Designing a minibinder against an ASCH domain-containing protein

The target is an ASCH domain-containing protein, possibly just one domain of it. Its binding site spans helices, strands and loops, and the binder is a 93-residue miniprotein.

Target sequence: MNEIFFPSQYKKALVTGAKNTTIRIGNERGKYAIGKTYSAKSYTGRDWNLRVKILKITQTTLGGLLQYGIPKRSIETIQKKENIALNEKVELVRFETQSS

Starting binder: MTLDEAEEEMIKLAIKLAYELREKYKNVDKWPVPIFVTKEVDGELITFDLYHVFKDGKLLVEITAKNANGDYIDFYVLIEVGPDDAKVLGVPH

A model of the two together, with the target as the first chain:
Amino acid sequence: MNEIFFPSQYKKALVTGAKNTTIRIGNERGKYAIGKTYSAKSYTGRDWNLRVKILKITQTTLGGLLQYGIPKRSIETIQKKENIALNEKVELVRFETQSS
Amino acid sequence: MTLDEAEEEMIKLAIKLAYELREKYKNVDKWPVPIFVTKEVDGELITFDLYHVFKDGKLLVEITAKNANGDYIDFYVLIEVGPDDAKVLGVPH
């Protein structure tokens, strides 16, 4: 597997490097390997000609993301949107964007 | 309307259109099919893109939203439409 998928609204932030983390929950945990480079695409298969290299993967909980610099408002938004508890296991994936 | 009300309306519309488009295009590949809907949300004009994709025997609808300046707002829905049901999928952040 050489692909990583993102919501389409993140394309600009990924391209500029403003977004360099992603939070993976449930079945999306355990998909990625540190040091590996992936092609970034939308969930509908739009190819952005963008590669991301995984730098670090941190295992924590939704609430535990606070200690890794994720704002409280972002955590509350995720909790509401995904309907999950603060003790839900999550992966914080840090990556760098590379030109394809 | 509020953003929550718009979300409910767009999900219902996306699913209705998914079934109609799947039937209309069952023998012809016209995918992807973007459908744009503009609504006033909390006093601002917001344009929703109900982007329908048929791939590998599955119909997906990705709904994104842009303000009048063309900037994405914090709105995203992903729907998997099966032969008899539809479900809103969880997405990464």

At the outset, the binder's strands face the target's S8 and a loop bearing Y43, T44 and R46. Binder loops meet target P7 and Q9, and the binder's C-terminal tail reaches target K19, I23, R24, I78 and E82.

All structures and outcomes here are computed, so each verdict reflects a predicted interface and not a measured affinity. Each candidate makes edits to the baseline, the best binder so far.

Neither H52, in the binder's second strand, nor I73, in a loop, keeps in steady contact with the target. What do H52F and I73V do together?

Result: Predicted affinity holds about level, and the baseline stays. Neither new side chain finds a lasting partner, which probably explains the indifference.

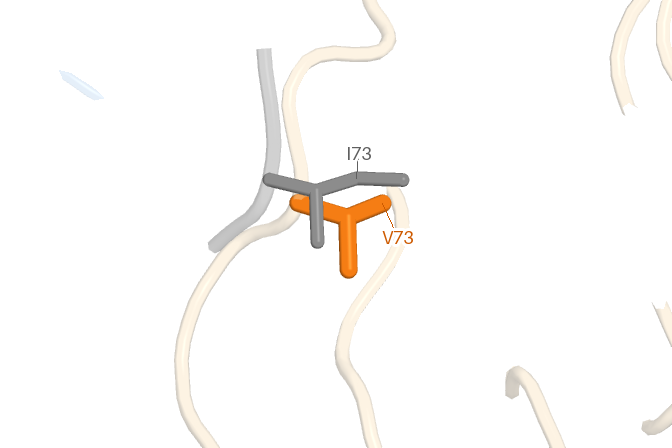
I73V has no target residue near enough to draw; close-ups show old side chains in gray, new ones in orange and target residues in blue. Dashes in these pictures mark polar contacts in a single prediction; the description keeps to bonds found in a majority of the models.

On the second strand, binder D49 forms a salt bridge with target R46, and binder V53 rests against target T44. How does a candidate with D49Y and V53Q fare?

Result: The modelled interaction is essentially unchanged, and neither edit is kept. Glutamine still lies against target T44, while tyrosine gives up the salt bridge. That bridge seems dispensable, unless the edits offset each other.

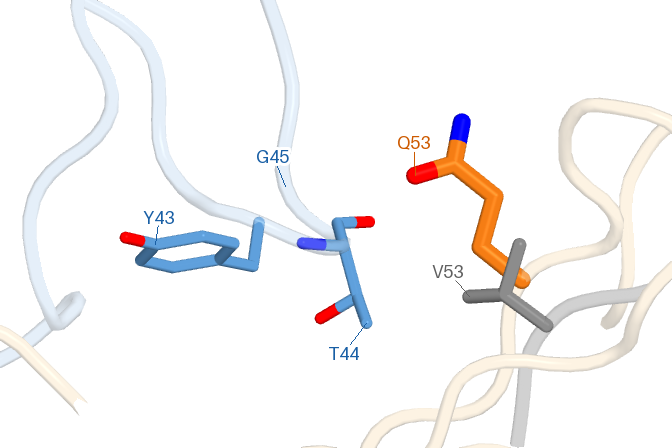
V53Q beside target Y43, T44 and G45.

Binder P34, in the first strand, has no steady target contact, while Y51, in the second, leans on target T44 and R46. What follows from P34E with Y51E?

Result: Predicted affinity rises sharply, and both edits enter the baseline. Each glutamate forms a salt bridge with target R46, and E51 also touches and hydrogen-bonds to target T44. Elsewhere, binder V91 gains a backbone hydrogen bond to target E82, and binder E62 lets go of target T44. Carboxylates plausibly suit a loop offering a positive charge and a hydroxyl, though this candidate cannot divide the credit.

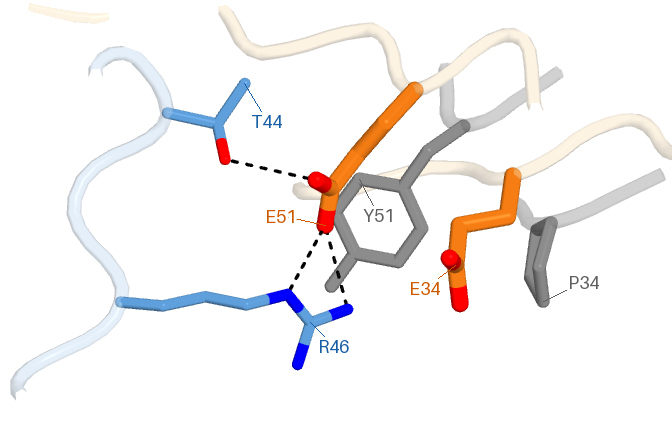
Y51E and P34E with target T44 and R46.

The binder's loop residue Y76 lies against target P7 and Q9. What is the effect of Y76R?

Result: The edit is computed to be highly unfavorable and is dropped. Arginine keeps both contacts but sits near target K81, so repulsion between positive charges is a likely cause.

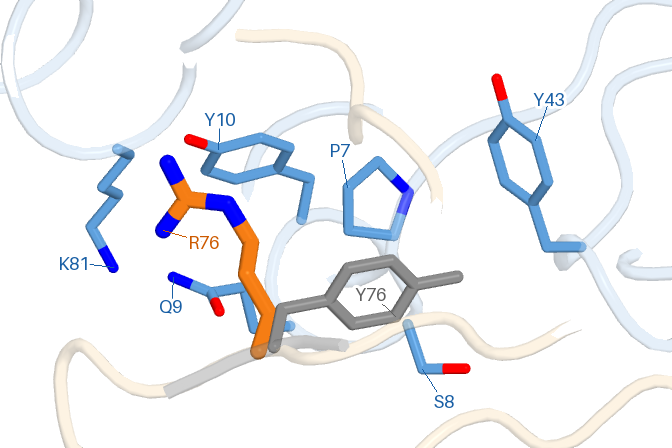
Y76R among target P7, Q9, Y43 and K81.

Binder E51 bonds with target T44 and R46, and binder F75, in a loop, only grazes target Q9. What happens with E51Y and F75L?

Result: The modelled interaction gets much weaker, so the baseline stands. Tyrosine touches both of glutamate's partners without the hydrogen bond or salt bridge, and leucine brushes target Q9 and K81. The lost polar bonds are the likelier cause, although F75L may contribute.

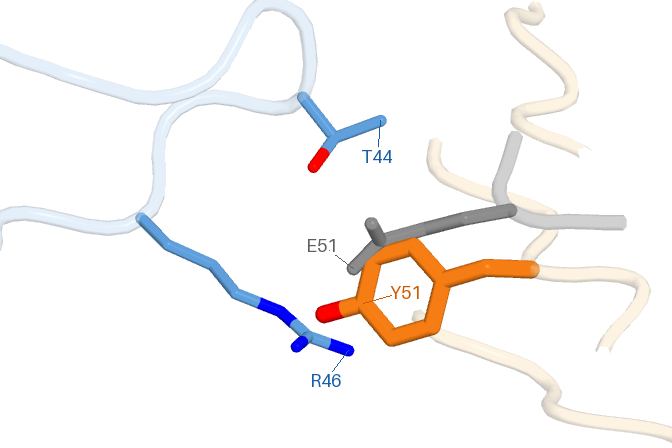
E51Y next to target T44 and R46.

Binder L78, in the fourth strand, contacts target Y43. The binder's terminal H93 nestles against target I78, K81 and E82, hydrogen-bonds to that glutamate, and bonds through its backbone to target K19 and I23. How does the complex respond to L78H and H93E?

Result: The pair is predicted to destabilize the complex greatly and is discarded. The binder can no longer be placed reliably, leaving no contacts to explain the loss or assign it to either edit.

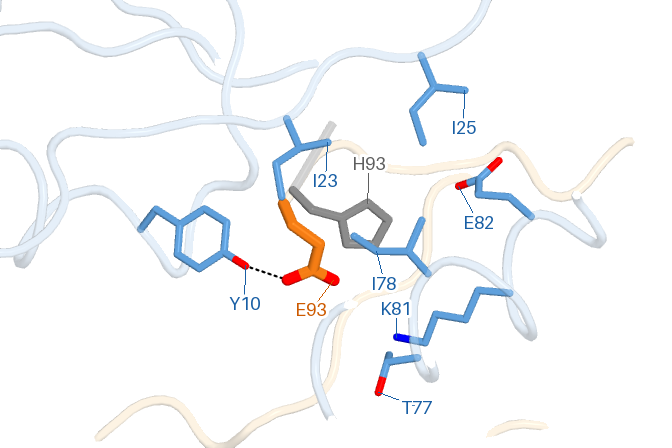
H93E with target I23, I78, K81 and E82.

What about H93N alone, which replaces the ring lying against target I78, K81 and E82 with a small amide?

Result: Predicted affinity falls, and histidine stays. Asparagine retains the contact with target I78 and the backbone bond to K19, but loses target I23, K81 and E82. It may be too short to span this spot.

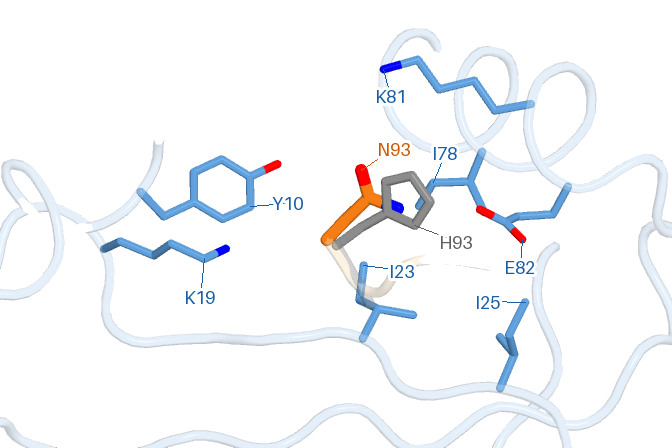
H93N amid target K19, I23, I78, K81 and E82.

Binder I73 now skims target Q9, while binder E51 holds target T44 and R46. Where does combining E51Y with I73V lead?

Result: This candidate is computed to be strongly unfavorable and is set aside. Valine skims the same residue, and tyrosine again offers packing without polar bonds. Since I73V was part of a neutral pair earlier, suspicion rests mainly on E51Y.

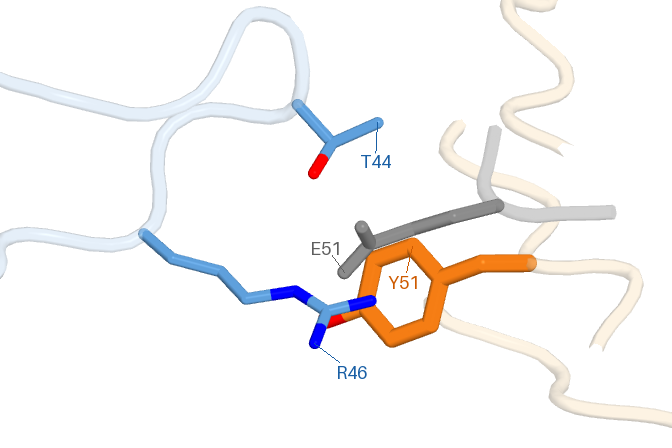
E51Y facing target T44 and R46.

Binder E51 pairs with target R46, and binder H93 hydrogen-bonds to target E82. What if both become phenylalanine, through E51F and H93F?

Result: Predicted affinity falls steeply, and neither edit survives. Both rings pack against the target, but neither side chain can make those bonds. The salt bridges from binder E34 to target R46 and binder D74 to target K81 also vanish, so the cost may be spread across the interface.

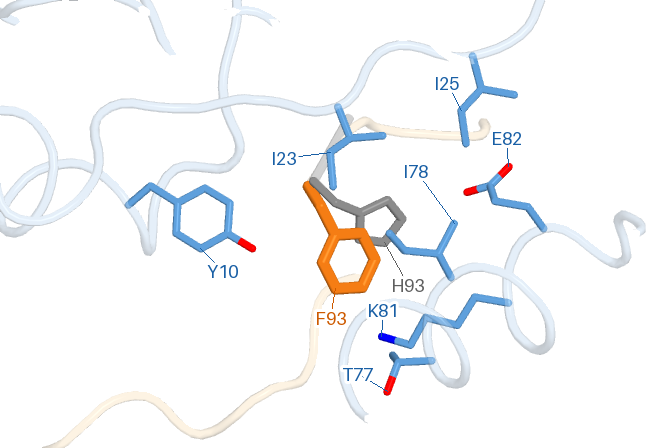
H93F near target I23, T77, I78 and K81.

How does H93F fare by itself, in place of the histidine that meets target I78, K81 and E82?

Result: The modelled interaction gets weaker, and the baseline is retained. Phenylalanine touches the same three residues and adds a backbone bond to target T22. However, target E82 loses its hydrogen bonds from binder positions 93 and 91. Taken with H93N, this suggests that histidine's value lies in combining a ring with a well-placed polar group.

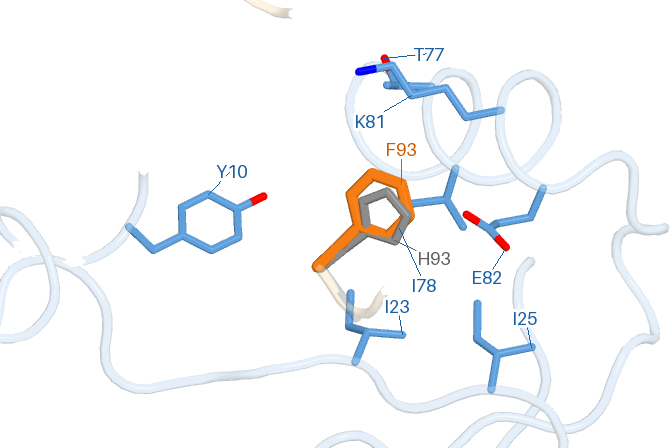
H93F alongside target I23, I78, K81 and E82.

Binder E51 offers a hydrogen bond to target T44 and a negative charge to target R46. What does the uncharged replacement E51N do?

Result: It is predicted to destabilize the complex and is not adopted. Asparagine preserves the packing and hydrogen bond with target T44 but lacks the salt bridge, which points to the charge itself as important.

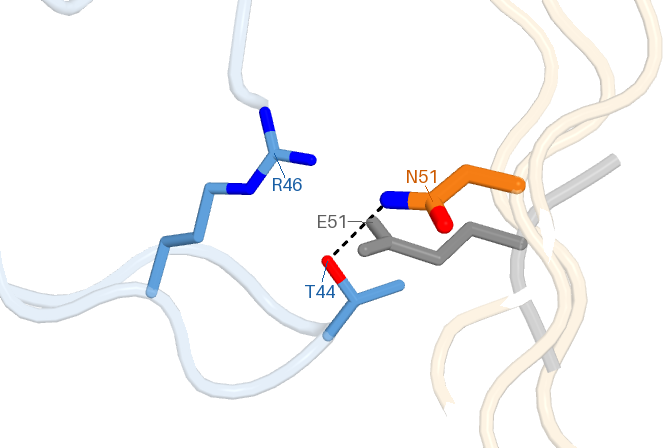
E51N with target T44 and R46.

Binder P32, in a loop, lightly touches target R46, the salt-bridge partner of binder E51. What comes of P32R together with E51F?

Result: A large fall in predicted affinity rules out the pair. The new arginine finds no steady partner, and phenylalanine merely rests on target T44 and R46. Losing glutamate's bonds again fits the outcome, though the share due to P32R is unknown.

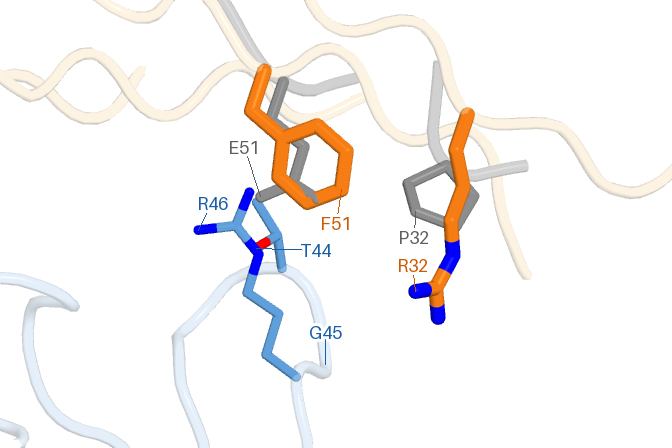
E51F and P32R by target T44, G45 and R46.

In the binder's tail, P92 sits against target P7, R24 and Y43. What does P92A change?

Result: The modelled interaction gets stronger, and P92A joins the baseline. Alanine still touches target R24 and makes a backbone hydrogen bond to target Y43, while binder V91 settles against target P7 and Y43. Unlike proline, alanine has a backbone NH and no constraining ring, which may allow the new bond and a better seating of the tail.

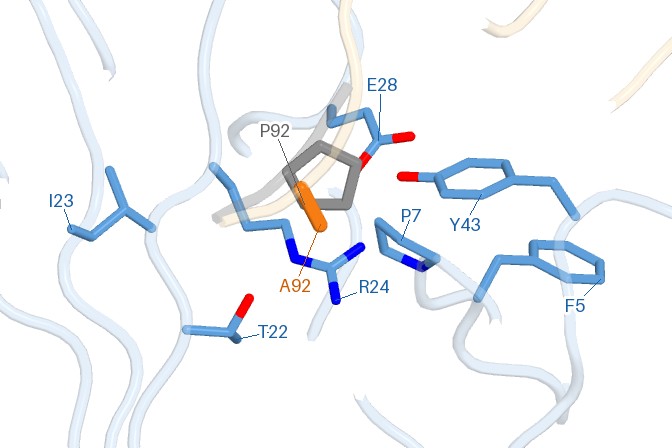
P92A surrounded by target F5, P7, R24 and Y43.

In this baseline, binder E51 both packs against and bonds with target T44 and R46. What does E51Y do as a single edit?

Result: The change is computed to be unfavorable, so glutamate remains. Tyrosine keeps only the packing, and new contacts elsewhere, including a salt bridge from binder D4 to target K80, do not make up the difference. With the edit isolated, the case for glutamate's polar bonds grows firmer.

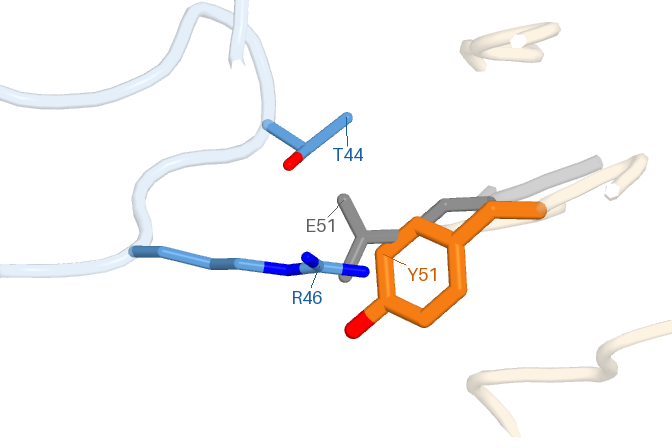
E51Y against target T44 and R46.

Binder Y72, in a loop, contacts target Q9, and binder H93 still meets target I78, K81 and E82. How do Y72T and H93N fare together?

Result: The modelled interaction becomes far weaker, and both edits are left behind. Threonine maintains the contact with target Q9, but asparagine loses target K19, K81 and E82. The drop exceeds that for H93N alone, though either Y72T or the changed baseline could account for this.

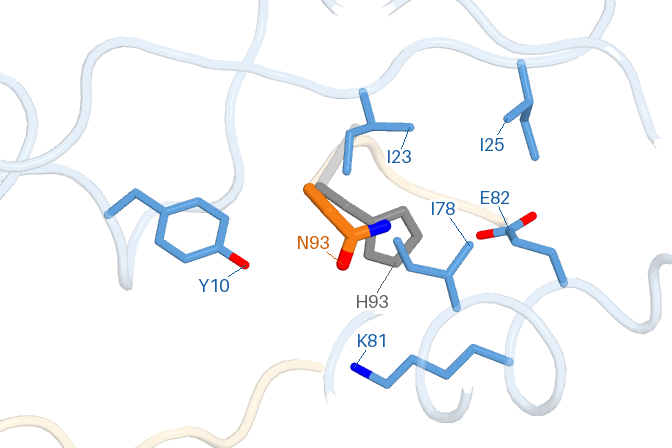
H93N with target I23, I78, K81 and E82.

Binder E62, in the third strand, hydrogen-bonds to both the side chain and the backbone of target S8. What is the effect of E62A?

Result: Predicted affinity stays about the same, and the baseline keeps E62. Alanine loses those bonds and only brushes target T44. The bonds may add little over bonding to water, or new contacts from binder D4 to target K80 and binder Y76 to target Y43 may compensate.

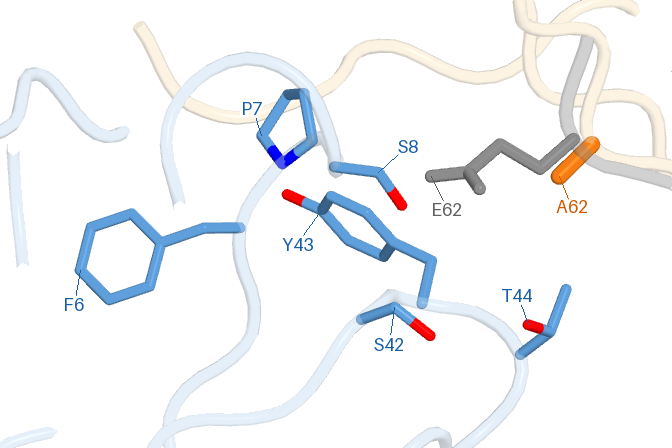
E62A near target P7, S8, Y43 and T44.

The best design overall carries P34E, Y51E and P92A. Its interface is modelled with confidence, and its predicted affinity is far above that of the starting binder.

Final binder: MTLDEAEEEMIKLAIKLAYELREKYKNVDKWPVEIFVTKEVDGELITFDLEHVFKDGKLLVEITAKNANGDYIDFYVLIEVGPDDAKVLGVAH

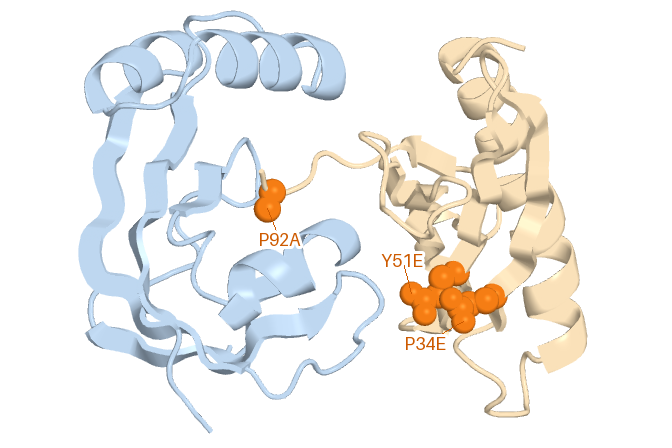
The final complex, with the target in pale blue, the binder in pale orange and the side chains from P34E, Y51E and P92A as orange spheres.

The predictions favor a binder that brings negative charge to the target loop holding T44 and R46. Glutamate at binder position 51 has the clearest support, outperforming tyrosine and asparagine in single edits. Glutamate at 34 shares the same arginine, although its contribution is never isolated. In the tail, the predictions favor alanine over proline at 92, with its backbone bonded to target Y43, and histidine at 93, packing against the target helix and hydrogen-bonding to its E82.

They also favor keeping tyrosine at binder position 76, against target P7 and Q9, while binder positions 49, 52, 53, 62 and 73 appear tolerant of the replacements tried. The changes to avoid are an aromatic or neutral amide at 51, asparagine or phenylalanine at 93, and a positive charge at 76, close to target K81.